Scientist: The target is an ArsR family transcriptional regulator, with this sequence: MAKTKTREITITESKGSFVLFKKPKSKKGKYDFEGLSALRKLLSNERAKIIHVIKTKSPKSIYELSKMLERDFKSVSSDIHLLERFGFVELVAEKTKKRVRHKPEIAVDNIIINVKI

The starting minibinder has this sequence: DDALDLAIDRVWRKLERIVDAQGDPAKKKEIDDLSEGLFEALDNSPPEEYMAIFEEYKAEAIDIINQ

Nothing here is measured, as the structures and the effects on binding are all computed predictions.

The first round is E40→D, in binder helix 2. Should it bind the target worse than the starting design?

Colleague: No, it is predicted to bind better, and it becomes the incumbent. Aspartate keeps the glutamate's hydrogen bonds to the backbone and side chain of target H102, though it gives up packing against target R101. Binder Y57 also gains a hydrogen bond to target R99. The shorter acid may let the neighbouring surfaces settle together more comfortably.

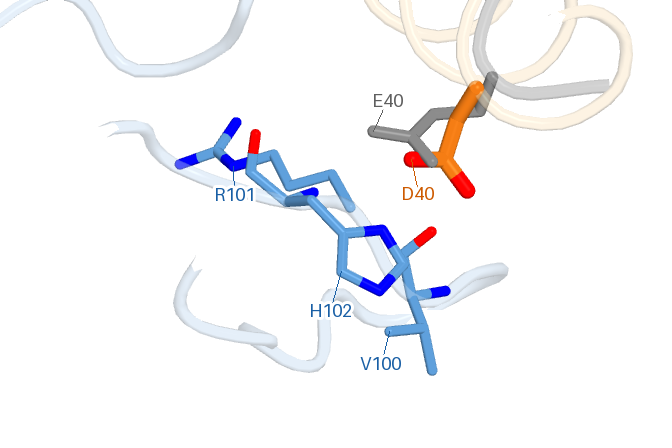
E40→D beside target V100, R101 and H102, with the old side chain gray, the new one orange and target residues blue. Dashes in these pictures mark polar contacts in a single prediction; a bond that most other predictions lack is treated as absent in the text.

Scientist: With D40 carried forward, does E60→R in helix 3 retain less predicted affinity than the incumbent?

Colleague: Yes, far less. Binder E60 only grazes target R99, and with arginine there the complex has no reliable predicted arrangement. Repulsion between the arginines is conceivable, but so faint a contact hardly explains the loss.

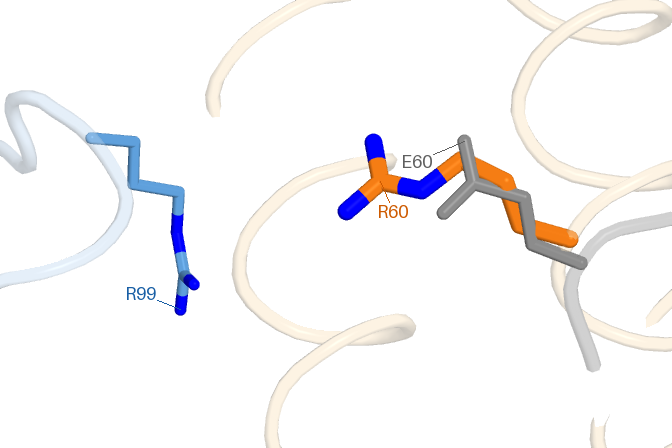
E60→R on the binder, shown with target R99.

Scientist: Is N44→Y, in helix 2, expected to bind more poorly than the incumbent?

Colleague: Yes, it is. Tyrosine rests against target H102, which the asparagine only brushes, and binder D5 trades packing for a salt bridge with target K74. However, binder L6 leaves target D72, and binder E36 nears the like-charged target E64. The ring may gain its contact by disturbing the fit elsewhere.

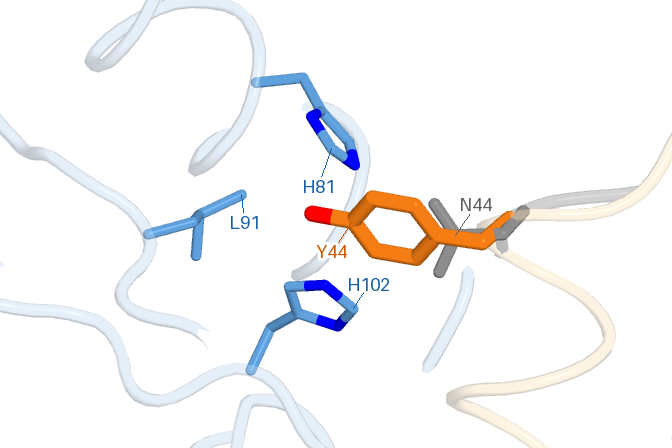
N44→Y, shown with target H81, L91 and H102.

Scientist: Does Y57→Q, in helix 3, outperform the incumbent in predicted binding?

Colleague: No, it underperforms by a wide margin. The tyrosine both lies against target R99 and hydrogen bonds to it, while the glutamine variant cannot be placed on the target with confidence. Glutamine can also form hydrogen bonds, so I infer that the ring's reach and flat surface matter.

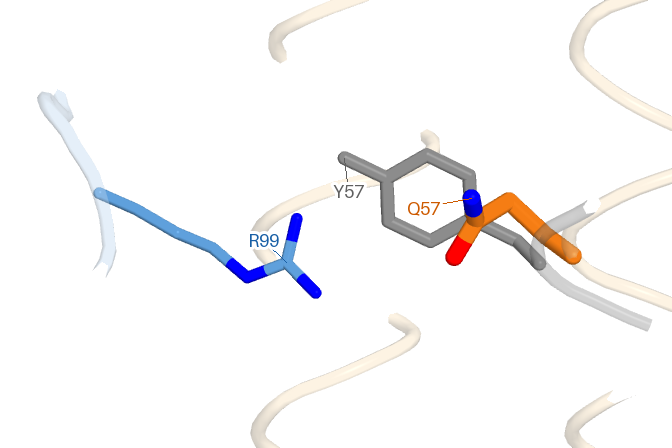
Y57→Q, shown with target R99.

Scientist: Does D43→E, in helix 2, weaken or strengthen the modelled association?

Colleague: It weakens it. Either acid packs against target F73 and hydrogen bonds to target S77 and H81, but glutamate loses the packing against H81. The backbone of binder D33 gains a hydrogen bond to target R99, while binder D40 loses its bond to the backbone of target H102. The extra length probably nudges the helix out of position.

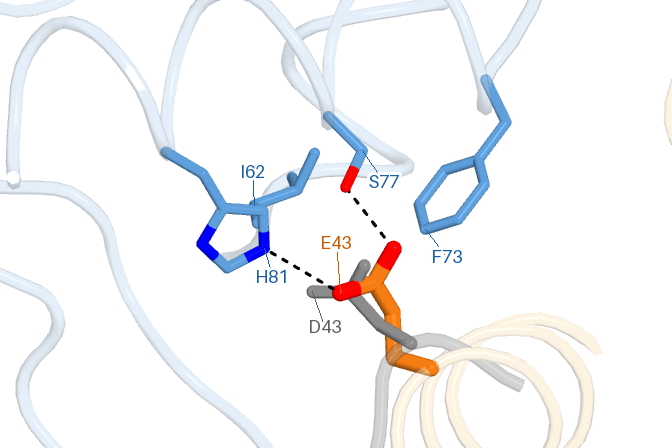
D43→E, shown with target I62, F73, S77 and H81.

Scientist: Should E60→D, in helix 3, bind worse than the incumbent?

Colleague: Yes, far worse by prediction, with no dependable bound structure. Aspartate keeps the negative charge, so charge alone cannot account for both edits here. Glutamate's length or its greater tendency to form helices may matter, but its glancing contact with target R99 leaves the cause unclear.

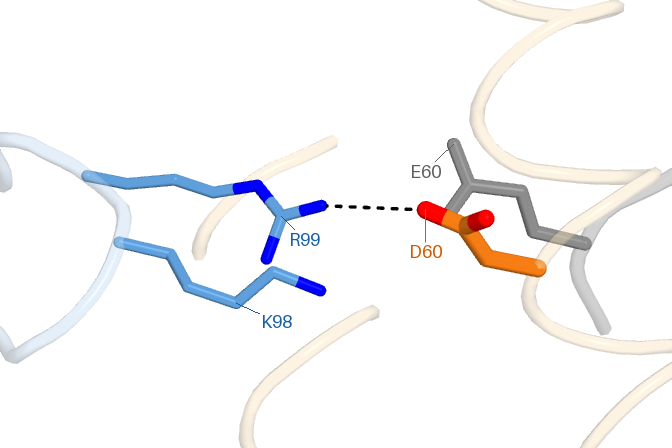
E60→D, shown with target K98 and R99.

Scientist: The next round is D5→V, in helix 1. Does it retain less predicted affinity?

Colleague: No, it holds more, and this variant becomes the incumbent. Valine sits against target K74 as aspartate does, and binder D2 now packs against that lysine and forms a salt bridge with it. Plausibly valine suits the lysine's hydrocarbon stem and leaves the charged tip to D2.

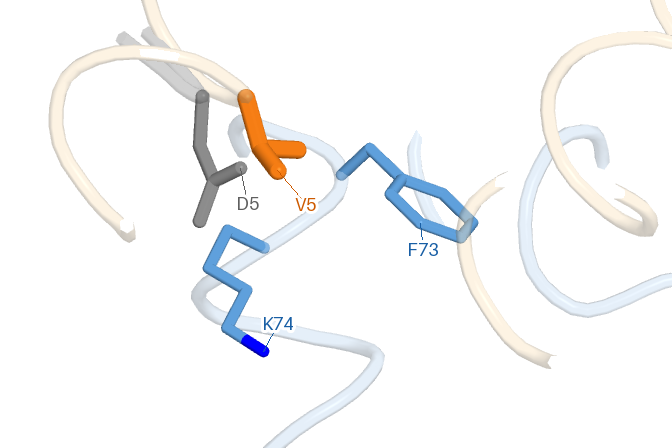
D5→V, shown with target F73 and K74.

Scientist: The incumbent now carries D5→V/E40→D. Is R13→Q, in helix 1, predicted to bind more poorly?

Colleague: Yes, much more poorly. Arginine hydrogen bonds to target S66 and the backbone of target R71, whereas glutamine makes no lasting contact. Packing against target Y63 also passes from binder E16 to binder E36. Glutamine is polar but seems too short to reach the arginine's partners.

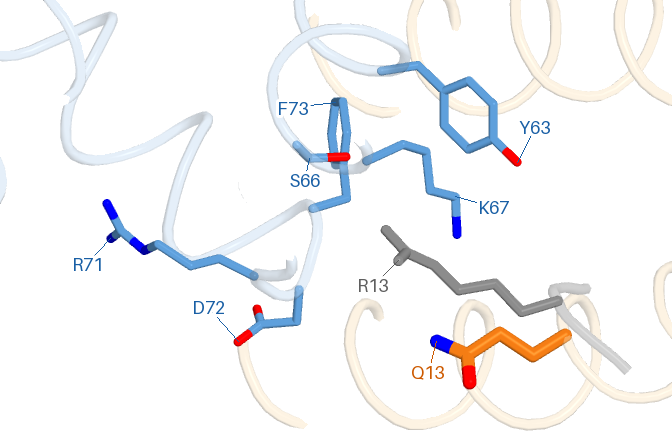
R13→Q, shown with target Y63, S66, K67 and R71.

Scientist: Does R13→T, at the same position, outperform the incumbent?

Colleague: No, it is predicted to fall far behind. Threonine finds no stable partner, so the bonds to target S66 and R71 disappear. Binder D40 gains packing against target H102, but binder E16 again loses it against target Y63, and binder E36 approaches the acidic target E64. A small hydroxyl side chain apparently cannot replace a long, charged donor.

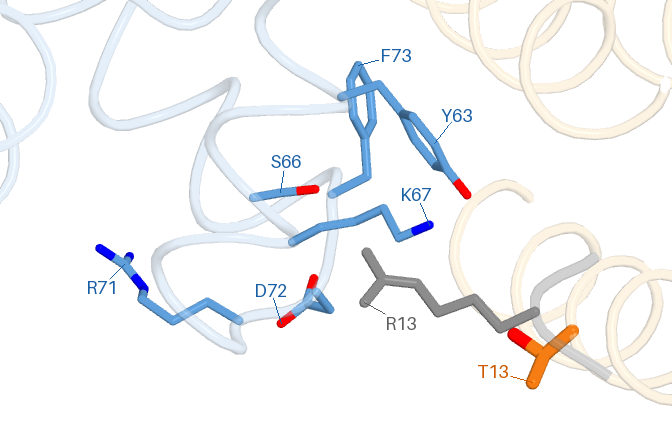
R13→T, shown with target Y63, S66, K67 and R71.

Scientist: Does D40→M, in helix 2, weaken or strengthen the association?

Colleague: It greatly weakens the predicted association. In the incumbent, D40 lies against target R101 and hydrogen bonds to the backbone and side chain of target H102. With methionine, how the binder sits becomes uncertain. Both acids at this position make those bonds, which suggests a need for a good acceptor that a greasy side chain cannot meet.

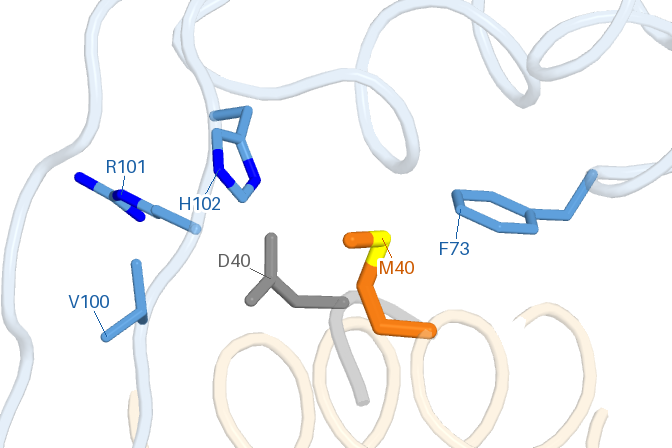
D40→M, shown with target F73, V100, R101 and H102.

Scientist: Should V5→Y, in helix 1, bind worse than the incumbent?

Colleague: Yes, it is expected to bind worse. Tyrosine still contacts target K74, and binder E36 gains contacts that include a salt bridge to target R101. But binder D2 and L6 lose their packing against target K74 and D72 respectively, and binder D9 loses its hydrogen bond to the backbone of target F73. The large ring may pry this end of the helix away.

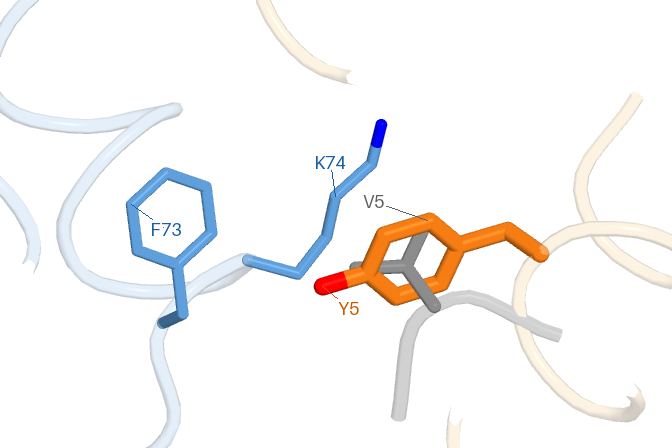
V5→Y, shown with target F73 and K74.

Scientist: Does I31→F, in helix 2, retain less predicted affinity?

Colleague: Yes, far less, although neither side chain has a persistent contact with the target. Binder R13 loses its hydrogen bond to target S66, and binder E16 loses both its bond and its packing with target Y63, which binder E36 now touches. The effect looks indirect, perhaps because the bulkier ring changes how the binder's helices fit together.

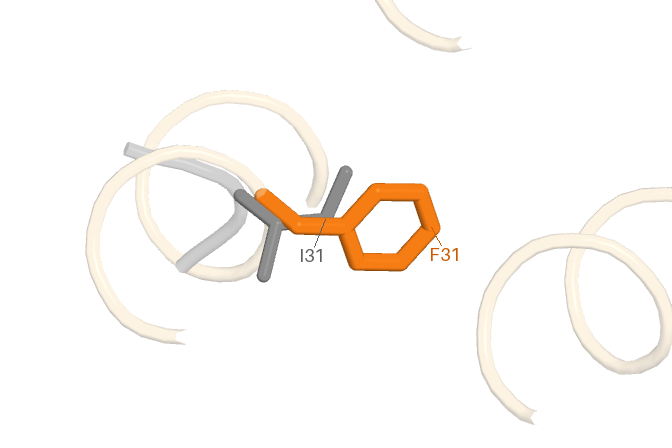
I31→F, with no target residue near enough to be drawn.

Scientist: Is E36→L, also in helix 2, expected to bind more poorly?

Colleague: Yes, by a large margin. Glutamate hydrogen bonds to target S61, while leucine loses that bond and leans against target R101 instead. Nonpolar contact seems a poor exchange between a hydroxyl and a positive charge, both of which suit an acid.

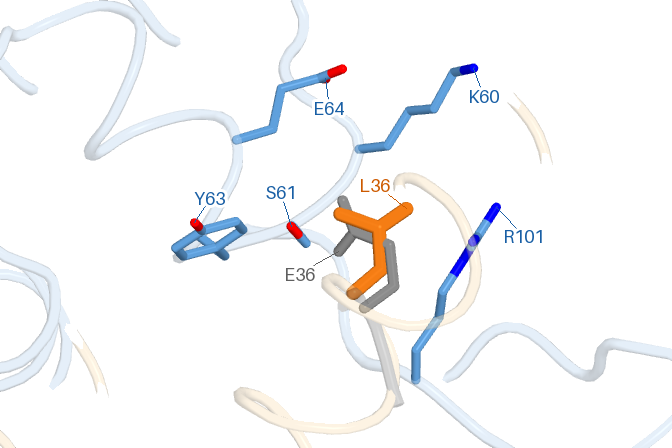
E36→L, shown with target S61, Y63, E64 and R101.

Scientist: Does R13→L, in helix 1, outperform the incumbent in predicted binding?

Colleague: No, it does far worse, and no trustworthy bound arrangement emerges. Leucine's side chain cannot donate the hydrogen bonds that arginine gives to target S66 and R71. Together with glutamine and threonine, it suggests that this position needs both reach and a donor at the tip.

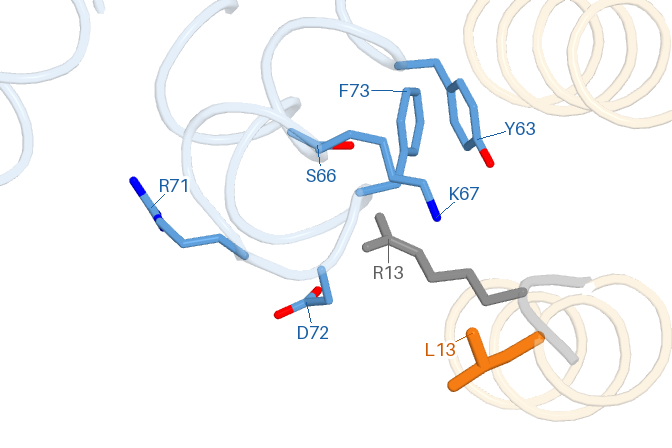
R13→L, shown with target Y63, S66, K67 and R71.

Scientist: Does E16→W, in helix 1, weaken or strengthen the modelled association?

Colleague: It weakens it sharply. Glutamate hydrogen bonds to target Y63, packs against it and forms a salt bridge with target K67. Tryptophan merely skims Y63, and binder D9 and R13 lose their hydrogen bonds to the target as well. New contacts at binder E36 do not compensate. Lost charge and added bulk probably both contribute.

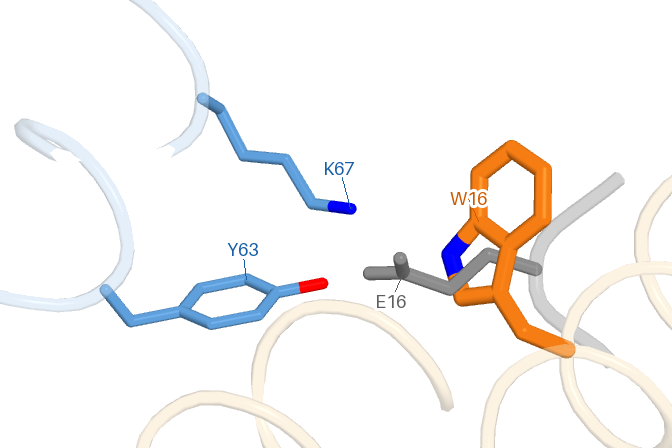
E16→W, shown with target Y63 and K67.

Scientist: Should E36→D, in helix 2, bind worse than the incumbent?

Colleague: No, it is predicted to bind better, and it takes over as the incumbent. Aspartate keeps the hydrogen bond to target S61, adds packing against target S61 and R101, and forms a salt bridge with R101. Binder D40 also gains packing against target H102. The shorter acid appears well placed to serve both serine and arginine, which leucine cannot do.

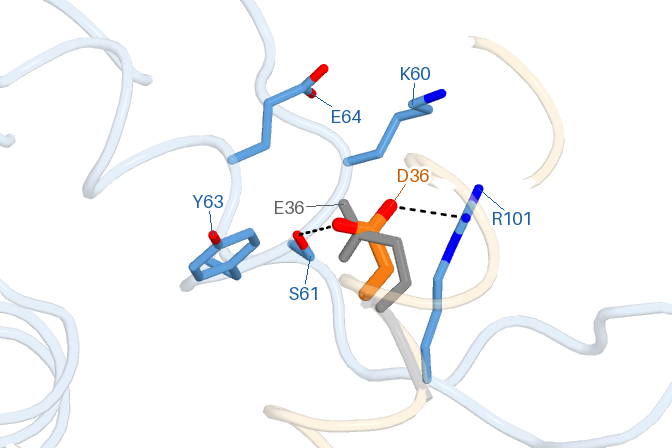
E36→D, shown with target S61, Y63, E64 and R101.

Scientist: With D36 carried forward, does M51→L in helix 3 retain less predicted affinity?

Colleague: No, it retains about the same, so the incumbent stays. Neither residue stays in touch with the target, and exchanging similarly sized hydrophobic side chains there presumably changes little.

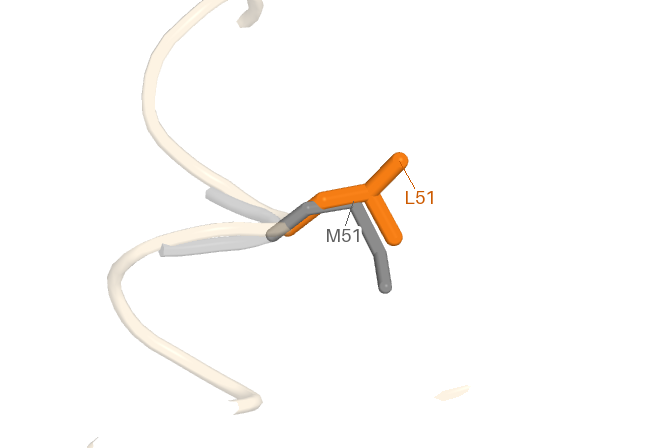
M51→L, with no target residue near enough to be drawn.

Scientist: Which design ranks best overall?

Colleague: The one carrying D5→V/E36→D/E40→D, which is predicted to bind far better than the start and has a confidently modelled interface. Its sequence is: DDALVLAIDRVWRKLERIVDAQGDPAKKKEIDDLSDGLFDALDNSPPEEYMAIFEEYKAEAIDIINQ

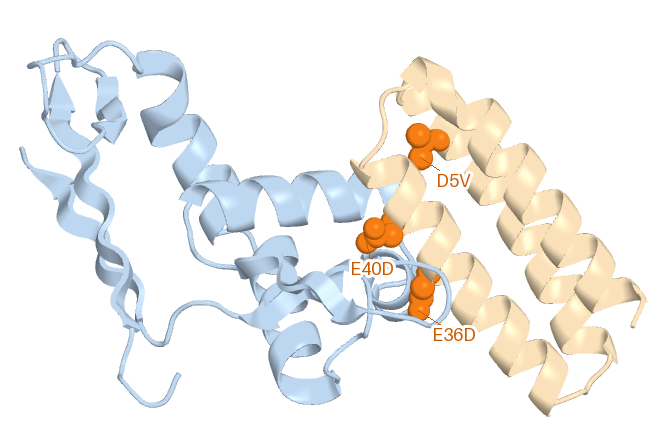
The final complex, with the target pale blue, the binder pale orange and the side chains of D5→V/E36→D/E40→D as orange spheres.

Scientist: What does this target want from a binder?

Colleague: The predictions favor short acids along binder helix 2: D36 for target S61 and R101, D40 for target H102, and D43 for target S77 and H81. Aspartate ranks above glutamate at each. Among them, binder F39 packs against target Y63 and F73, though no edit tests it.

On helix 1 they favor long, charged side chains, with R13 reaching target S66 and the R71 backbone, and E16 meeting target Y63 and K67. A compact valine is preferred at binder position 5, beside the salt bridge from binder D2 to target K74. On helix 3 they favor Y57 against target R99, and keeping E60, for reasons the contacts leave unclear.

They argue against shortening binder R13, replacing the acids at binder positions 16, 36 and 40 with hydrophobic residues, and putting aromatic rings at binder positions 5, 31 and 44, where the added bulk appears to cost contacts elsewhere.